Q: The target is a bacterial gamma carbonic anhydrase family protein: MSGFWIHESAVVIGDVSLADDVSVWPTAVIRGDVERIVIGARSNVQDGAVIHADPGKPTIVGEDCVIGHRAVVHGTILEDGVLVGMGAILLNNVRVGAGKHHRGQARW

The starting nanobody, numbered sequentially along its chain: QVQLVESGGGLVRTGGSLRLSCAASGSISSRNYMKWYRQAPGLQREWIATISSSGSTQYASSVEGRFTGSRENEETVYLYLNNLEPEDTAVYYCEVVDLRYIEFYWGQGTQVTVSS

Structure prediction before any mutation:
């Protein structure tokens, strides 16, 4: 592995592109089996988070993002510096701007 | 507007090797991923490799150990195809993902044909 870290209990499947200094924490699931998933540099995917997508609706996580514990990020574009709070749910076609925080269920 | 040109495809015998190139022209940010896909007739497009902006590589299990990607600079990557098999016959496509603007660009593809 070249510059990113994936805990042994995390699951990363399919078309998933991880940049340098990305970390994927215990029990997280990143599944690029339907559509591509891209995670920018220095972002972290914390314990139990789930990242997936639907056809034609890729999930793109920018640089310096935090994907909080048990968050769901599905078909979503996150600009640089976004913090997704613990347990937040972001669904298809959502685009979240840099520096914003999100908690709970959201659909943008 | 970004244009991608793949090259290096051709006809090769089983066990042979090829080097594919993908060159981008136009304005792309230094924050880009260049990715390789392939599509055999009648099948869905298959992701095979990603080369990050820093040159870090990831591969699909179907090609890991046989294919090697590398980045020359912000605009150019290569894919080295080794120990080719007839099942590797496909059109090979390059995609650039520009992470600054969240834009996706595709090349027109280069044909790789592996004969027995």

A: Every structure and outcome here is inferred from computer predictions, not measured.

Q: The first round swaps the binder's tyrosine 33 to phenylalanine and glutamine 58 to asparagine. Tyr33 in CDR1 lies against the target's Ser17, Ala19 and Val38, Gln58 in CDR2 against Phe4 and Ser17, and both hydrogen-bond to target backbone. Would you expect this to help engagement?

A: Yes, the predicted gain is large, making this the current lead. Phe33 loses its hydrogen bonds but adds the target's Leu18, while Asn58 only grazes Val16. A purely nonpolar ring may suit this patch, though either swap could be responsible.

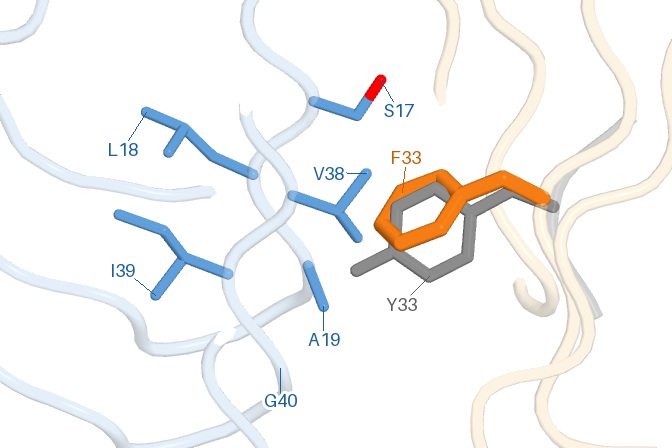
Tyrosine 33 to phenylalanine near the target's Ser17, Leu18, Ala19 and Val38, with the old side chain gray, the new one orange and target residues blue. Each close-up shows one of several predicted models, with close polar atoms joined by dashes; only those that persist from model to model count as bonds in the text.

Q: Do phenylalanine 33 to serine and glutamate 95 to leucine weaken binding? They replace that ring and a CDR3 salt bridge to the target's Arg36.

A: Yes, sharply, in the prediction. The model finds no reliable placement for the binder. Serine probably covers too little surface, and leucine cannot pair with a charge.

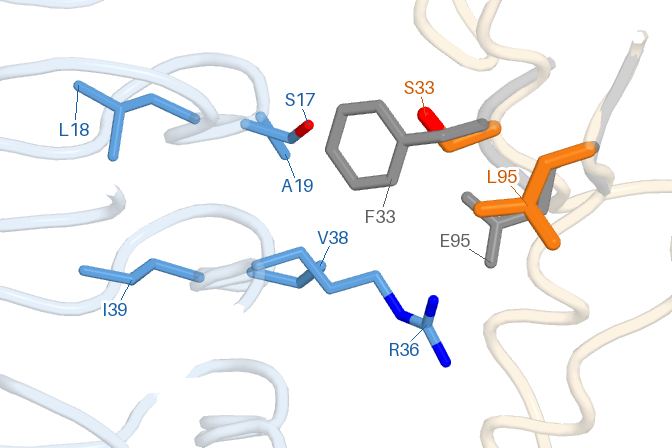
Phenylalanine 33 to serine and glutamate 95 to leucine, overlaid on the earlier pose near the target's Leu18, Arg36 and Val38.

Q: Next are threonine 50 to histidine and phenylalanine 104 to lysine. Thr50 in CDR2 touches the target's Ser17, and Phe104 in CDR3 rests on Arg36, Pro58 and Ile60. Does this variant outperform the current lead?

A: No, it is predicted to fall far short, with no dependable pose. Lysine may repel the target's Arg36, and histidine may crowd Ser17.

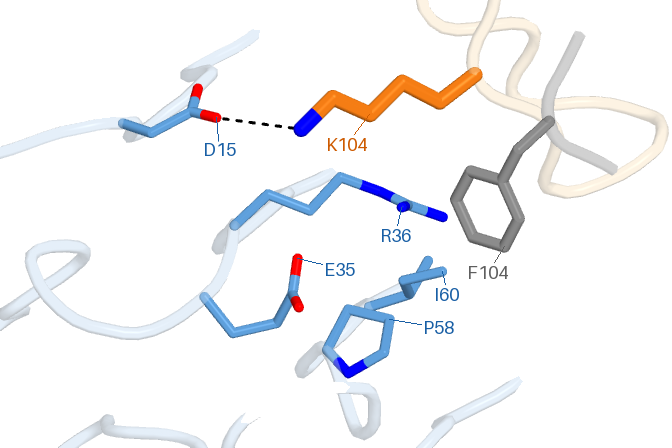
Phenylalanine 104 to lysine near the target's Arg36, Pro58 and Ile60.

Q: Can arginine 31 to lysine and serine 54 to aspartate be regarded as beneficial? Arg31 in CDR1 forms salt bridges with the target's Glu63 and Asp80, and Ser54 in CDR2 hydrogen-bonds to Asp20.

A: No, they are computed to be highly detrimental, leaving the pose uncertain. Lysine keeps its charge, but aspartate would face the target's Asp20, a plausible source of repulsion.

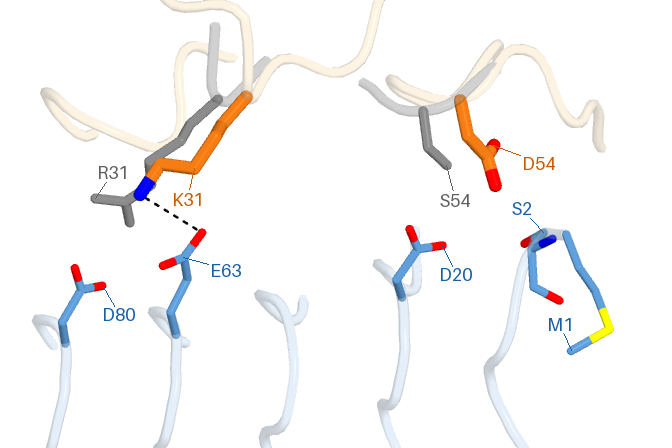
Arginine 31 to lysine and serine 54 to aspartate near the target's Asp20, Glu63 and Asp80.

Q: Any benefit from glutamate 95 to valine and glutamate 103 to leucine? Glu95 pairs with the target's Arg36, while Glu103 in CDR3 makes no lasting contact.

A: None. They are a major predicted liability, and no clear pose emerges. The lost salt bridge is the likelier cause.

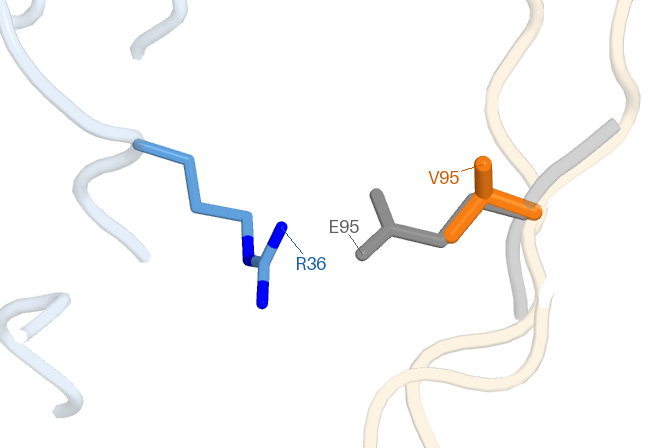
Glutamate 95 to valine, overlaid on the earlier pose near the target's Arg36.

Q: Would you expect arginine 31 to lysine with lysine 35 to tyrosine to help? Arg31 pairs with the target's Glu63 and Asp80, and Lys35 in CDR1 pairs with Asp15 and hydrogen-bonds to Ser17.

A: No, they should greatly hinder engagement, and the model cannot settle on a placement. Tyrosine offers the target's Asp15 no opposite charge, though Lys31 may share the blame.

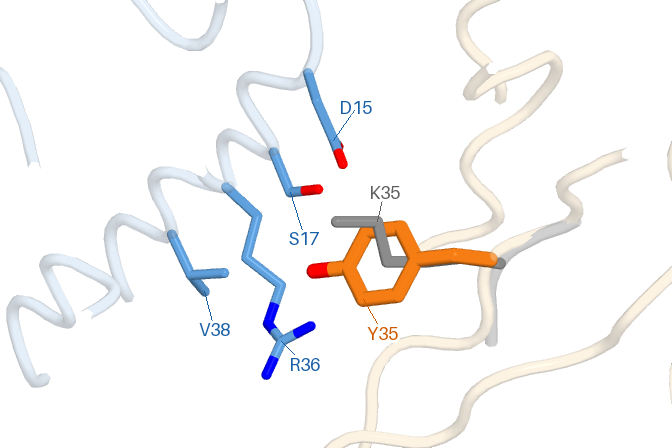
Lysine 35 to tyrosine, overlaid on the earlier pose near the target's Asp15 and Ser17.

Q: Do phenylalanine 33 to tyrosine and serine 54 to glycine weaken binding? Phe33 covers the target's Ser17 through Ala19 and Val38, and Ser54 bonds to Asp20.

A: Yes, predicted binding drops steeply. Tyr33 regains hydrogen bonds to the target's Ala19 and Ile39 backbone but loses Leu18. Gly54 only skims Asp20, and the binder's Ser52 now meets Ala19. The gains apparently do not cover the losses.

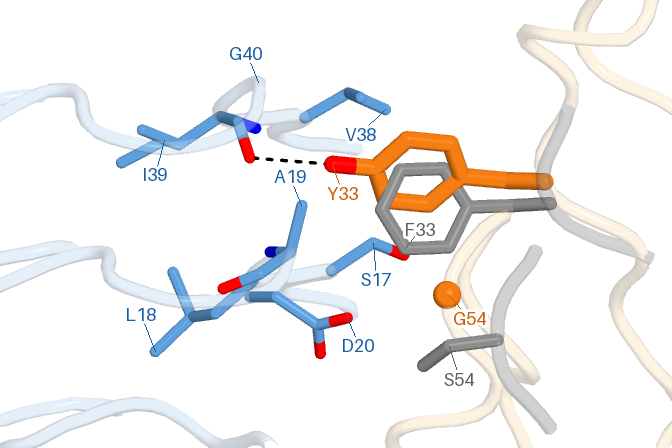
Phenylalanine 33 to tyrosine and serine 54 to glycine near the target's Leu18, Ala19, Asp20 and Ile39.

Q: Now phenylalanine 33 to threonine replaces the same ring, and glutamate 103 to glutamine neutralizes a residue without a steady partner. Is it correct that this outperforms the current lead?

A: No, it is modelled as much weaker, with no trustworthy pose. Like serine, threonine is probably too small and polar here.

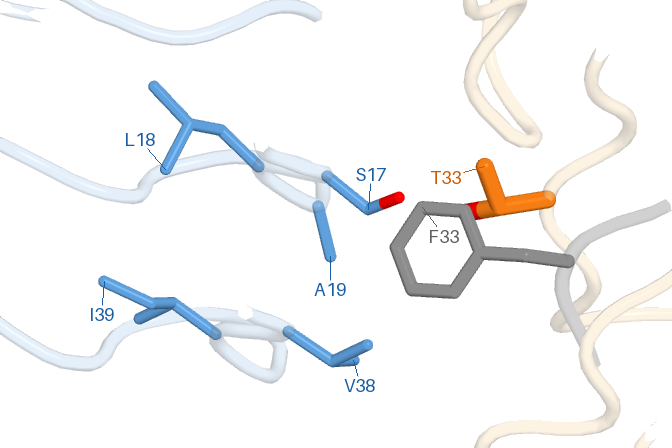
Phenylalanine 33 to threonine near the target's Ser17, Leu18, Ala19 and Val38.

Q: Are serine 52 to glycine and serine 56 to glycine beneficial? Both CDR2 serines brush the target's Asp20, and Ser56 also brushes Ser2 and Gly3.

A: No, they are predicted to be detrimental. Neither glycine keeps a steady contact, and together they may loosen the loop.

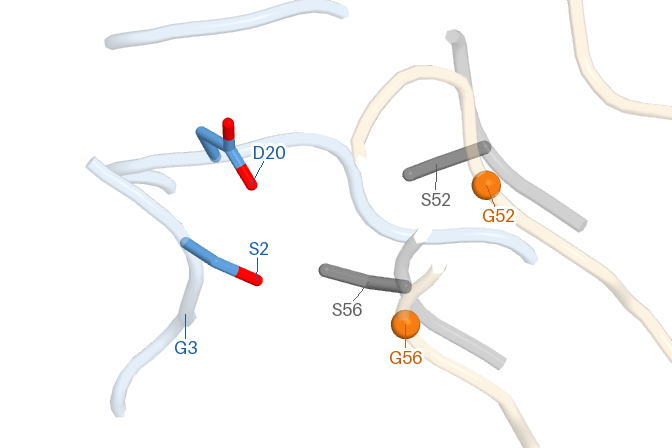
Serine 52 to glycine and serine 56 to glycine near the target's Ser2, Gly3 and Asp20.

Q: Any benefit from asparagine 32 to aspartate in CDR1 and tyrosine 101 to aspartate in CDR3? Neither original residue consistently touches the target.

A: Yes, a predicted benefit, and this becomes the current lead. The binder's Arg100 takes over the salt bridges to the target's Glu63 and Asp80 from Arg31. Asp101 has no steady partner, while Asp32 sits near the target's Glu63 and Lys35 near its Arg36, both like-charge pairings. The contacts do not explain the gain.

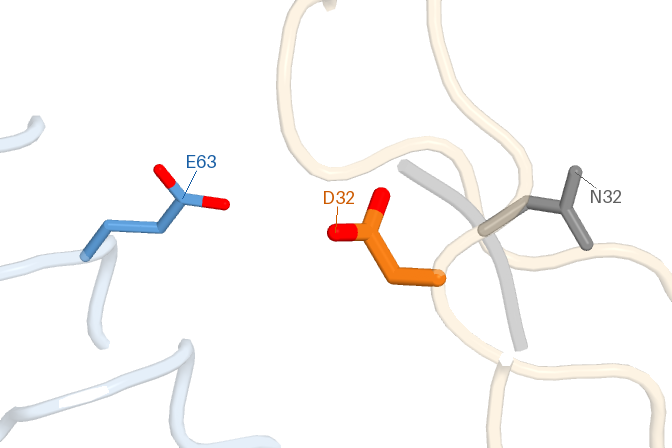
Asparagine 32 to aspartate near the target's Glu63.

Q: Would you expect serine 52 to phenylalanine and serine 56 to asparagine to help? Both serines still lie lightly against the target's Asp20.

A: No, they should hinder engagement. Asn56 bonds to the target's Asp20, and Phe52 covers Ser17 through Ala19 and Val38. The pose shifts, and the binder's Phe33 loses Ser17 and Leu18, so the rings may be competing for one patch.

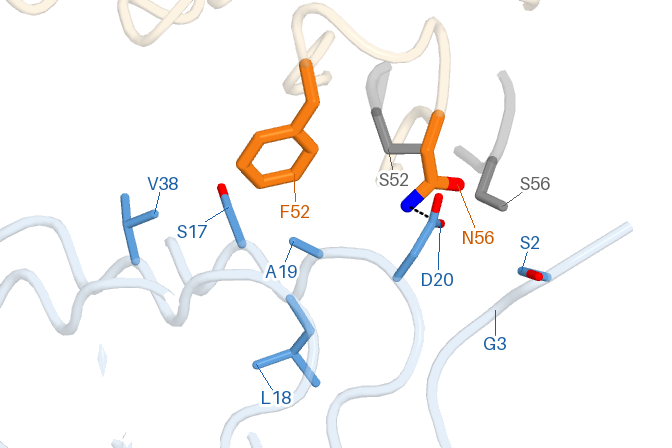
Serine 52 to phenylalanine and serine 56 to asparagine near the target's Ser17, Leu18, Asp20 and Val38.

Q: Do glutamate 95 to glutamine and phenylalanine 104 to glycine weaken binding? Both original residues contact the target's Arg36, and Phe104 also touches Ile60.

A: Yes, by a wide predicted margin. Neither replacement holds onto the target. CDR2 gains contacts with the target's Gly3, Phe4 and Ser17, but these seemingly cannot replace the grip on Arg36.

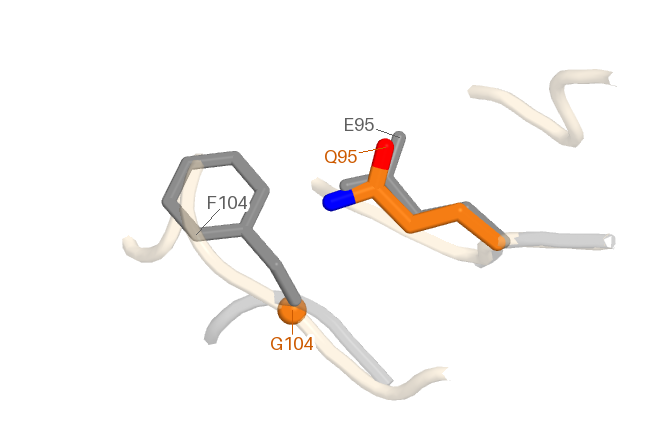
Glutamate 95 to glutamine and phenylalanine 104 to glycine, with the old binder overlaid on the new pose and no target residue close enough to draw.

Q: Next come phenylalanine 33 to tyrosine, on the patch around the target's Leu18, and serine 56 to arginine, which replaces light contacts with Ser2, Gly3 and Asp20. Does this outperform the current lead?

A: No, it is predicted to underperform heavily. Tyr33 bonds to the target's Leu18 backbone but loses Ala19 and Val38. Arg56 meets the target's Phe4, and Ser54 loses its bond to Asp20. The hydroxyl may keep the ring from covering the whole patch, though tyrosine is not tested alone.

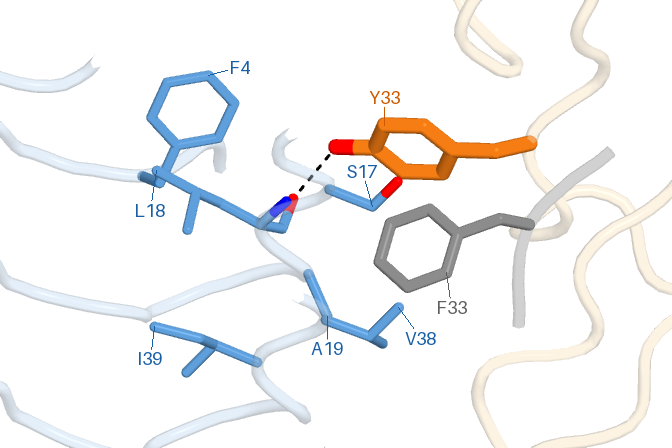
Phenylalanine 33 to tyrosine near the target's Ser17, Leu18, Ala19 and Val38.

Q: Can serine 52 to asparagine and arginine 100 to lysine be regarded as beneficial? Ser52 grazes the target's Asp20, and Arg100 in CDR3 pairs with Glu63 and Asp80.

A: Yes, they are predicted to be beneficial, giving a new current lead. Asn52 hydrogen-bonds to the target's Asp20 and Leu18 backbone, and Thr50 touches Ser17. Lys100 keeps neither salt bridge, so those appear dispensable. The compact amide plausibly drives the gain, though it is not isolated.

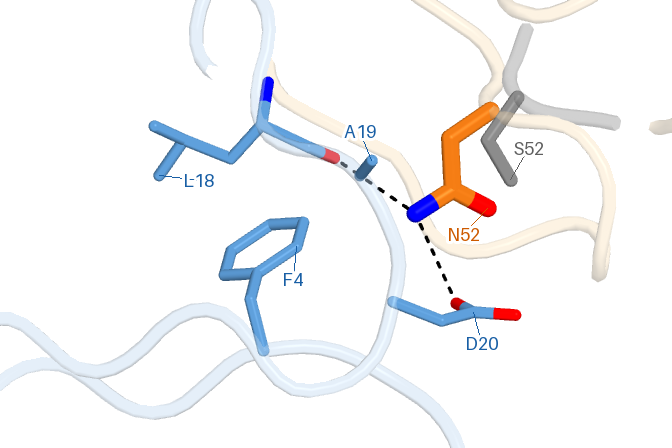
Serine 52 to asparagine near the target's Leu18 and Asp20.

Q: Any benefit from lysine 35 to asparagine and phenylalanine 104 to tryptophan? Lys35 bonds to the target's Asp15 and Ser17, close to Arg36, and Phe104 rests on Arg36 and Ile60.

A: None, they are a predicted liability. Trp104 keeps those contacts and adds the target's Pro58, but Asn35 only brushes Ser17 and Arg36. Losing the Asp15 salt bridge is the likelier cost.

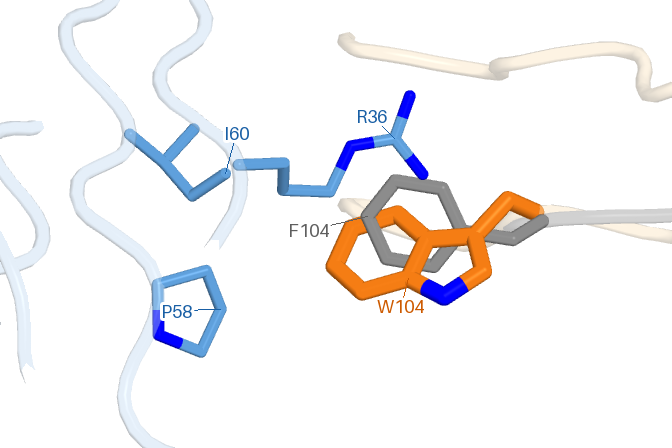
Phenylalanine 104 to tryptophan near the target's Arg36, Pro58 and Ile60.

Q: Would you expect asparagine 52 to lysine and glutamate 95 to serine to help? Asn52 bonds to the target's Leu18 and Asp20, and Glu95 to Arg36.

A: No, they should hinder engagement severely. Lys52 keeps the backbone bond and forms a salt bridge with the target's Asp20, but Ser95 loses Arg36. That loss probably dominates, since every variant lacking Glu95 fares poorly.

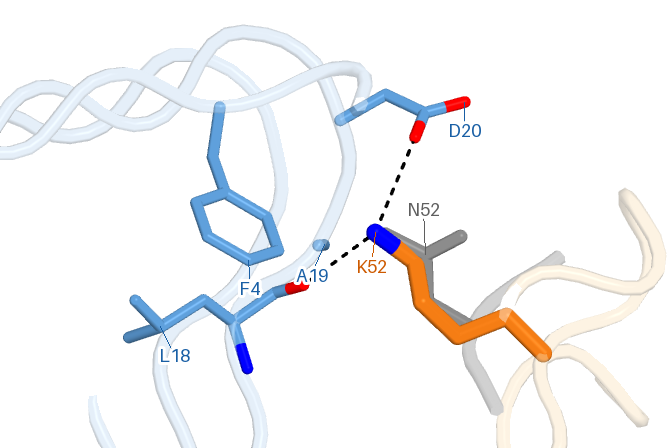
Asparagine 52 to lysine near the target's Leu18 and Asp20.

Q: Do serine 54 to tyrosine and valine 97 to aspartate weaken binding? Ser54 hydrogen-bonds to the target's Asp20, and Val97 in CDR3 grazes Arg36.

A: Yes, greatly, according to the model. Asp97 gains a salt bridge to the target's Arg36, but Tyr54 leans on Asp20 without bonding, and Lys35 loses its bond to Ser17. Those hydrogen bonds may matter more than another charge pair.

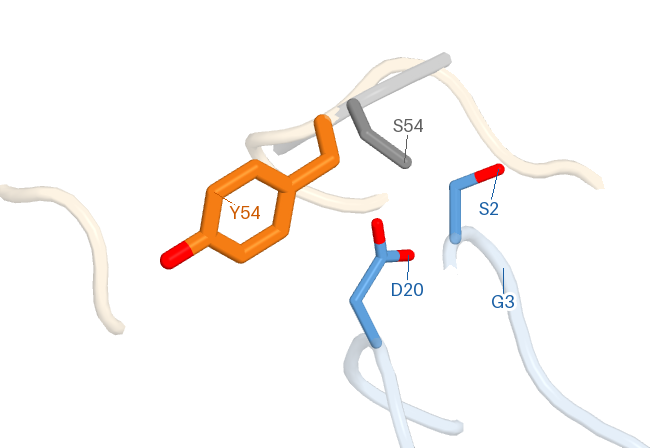
Serine 54 to tyrosine near the target's Ser2, Gly3 and Asp20.

Q: Now take aspartate 32 to arginine and phenylalanine 104 to glutamate. Asp32 sits near the target's Glu63, and Phe104 on Arg36 and Ile60. Is it correct that this outperforms the current lead?

A: No, it is predicted to underperform. Arg32 finds no steady partner. Glu104 forms a salt bridge with the target's Arg36 but leaves Ile60, which the binder's Ile102 picks up. Lys35 again loses Ser17. A ring may serve better by covering both Arg36 and Ile60.

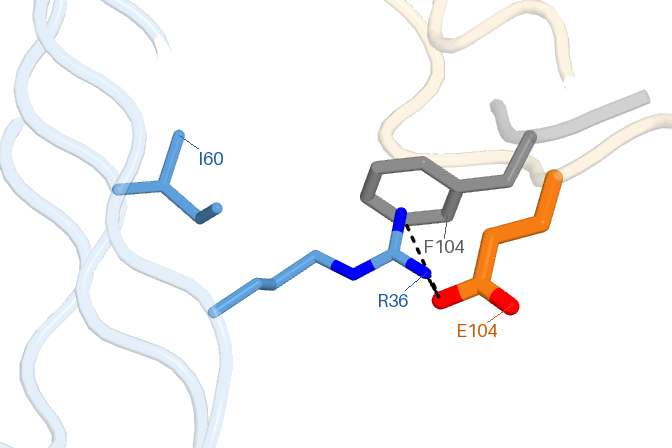
Phenylalanine 104 to glutamate near the target's Arg36 and Ile60.

Q: Which design comes out best overall?

A: The one carrying Asp32, Phe33, Asn52, Asn58, Lys100 and Asp101, with a confidently modelled interface and predicted binding far better than at the start: QVQLVESGGGLVRTGGSLRLSCAASGSISSRDFMKWYRQAPGLQREWIATINSSGSTNYASSVEGRFTGSRENEETVYLYLNNLEPEDTAVYYCEVVDLKDIEFYWGQGTQVTVSS

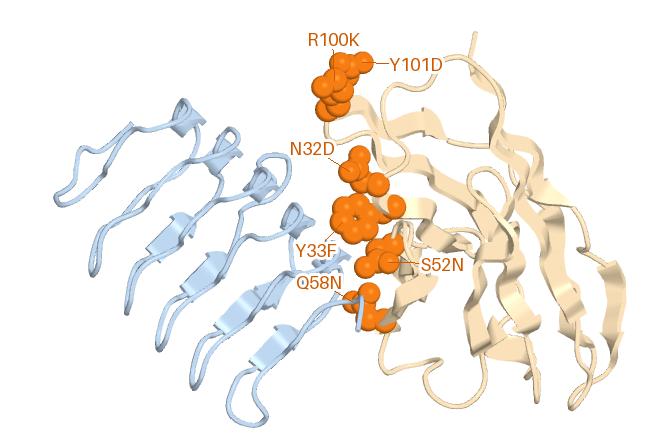
The final complex, with the target pale blue, the binder pale orange and side chains that differ from the start as orange spheres.

Q: What does this target want from a binder?

A: The predictions favor phenylalanine at binder position 33, covering the target's Ser17, Leu18, Ala19 and Val38, with Lys35 pairing with Asp15 and Glu95 with Arg36. They favor a ring at 104 over the target's Arg36 and Ile60, and compact polar side chains in CDR2: Asn52 and Ser54 for the target's Asp20, and Asn58 for the Val16 backbone. The binder's Tyr37 and Trp47 rest on the target's Asp15, and Leu99 on Val38, though none is varied.

The predictions disfavor small or hydroxyl-bearing residues at 33, removing the charge at 35 or 95, a second ring at 52, replacing Ser54, and glycine or charged residues at 104. Extra salt bridges do not guarantee a gain. Because every swap comes paired, each preference remains an inference.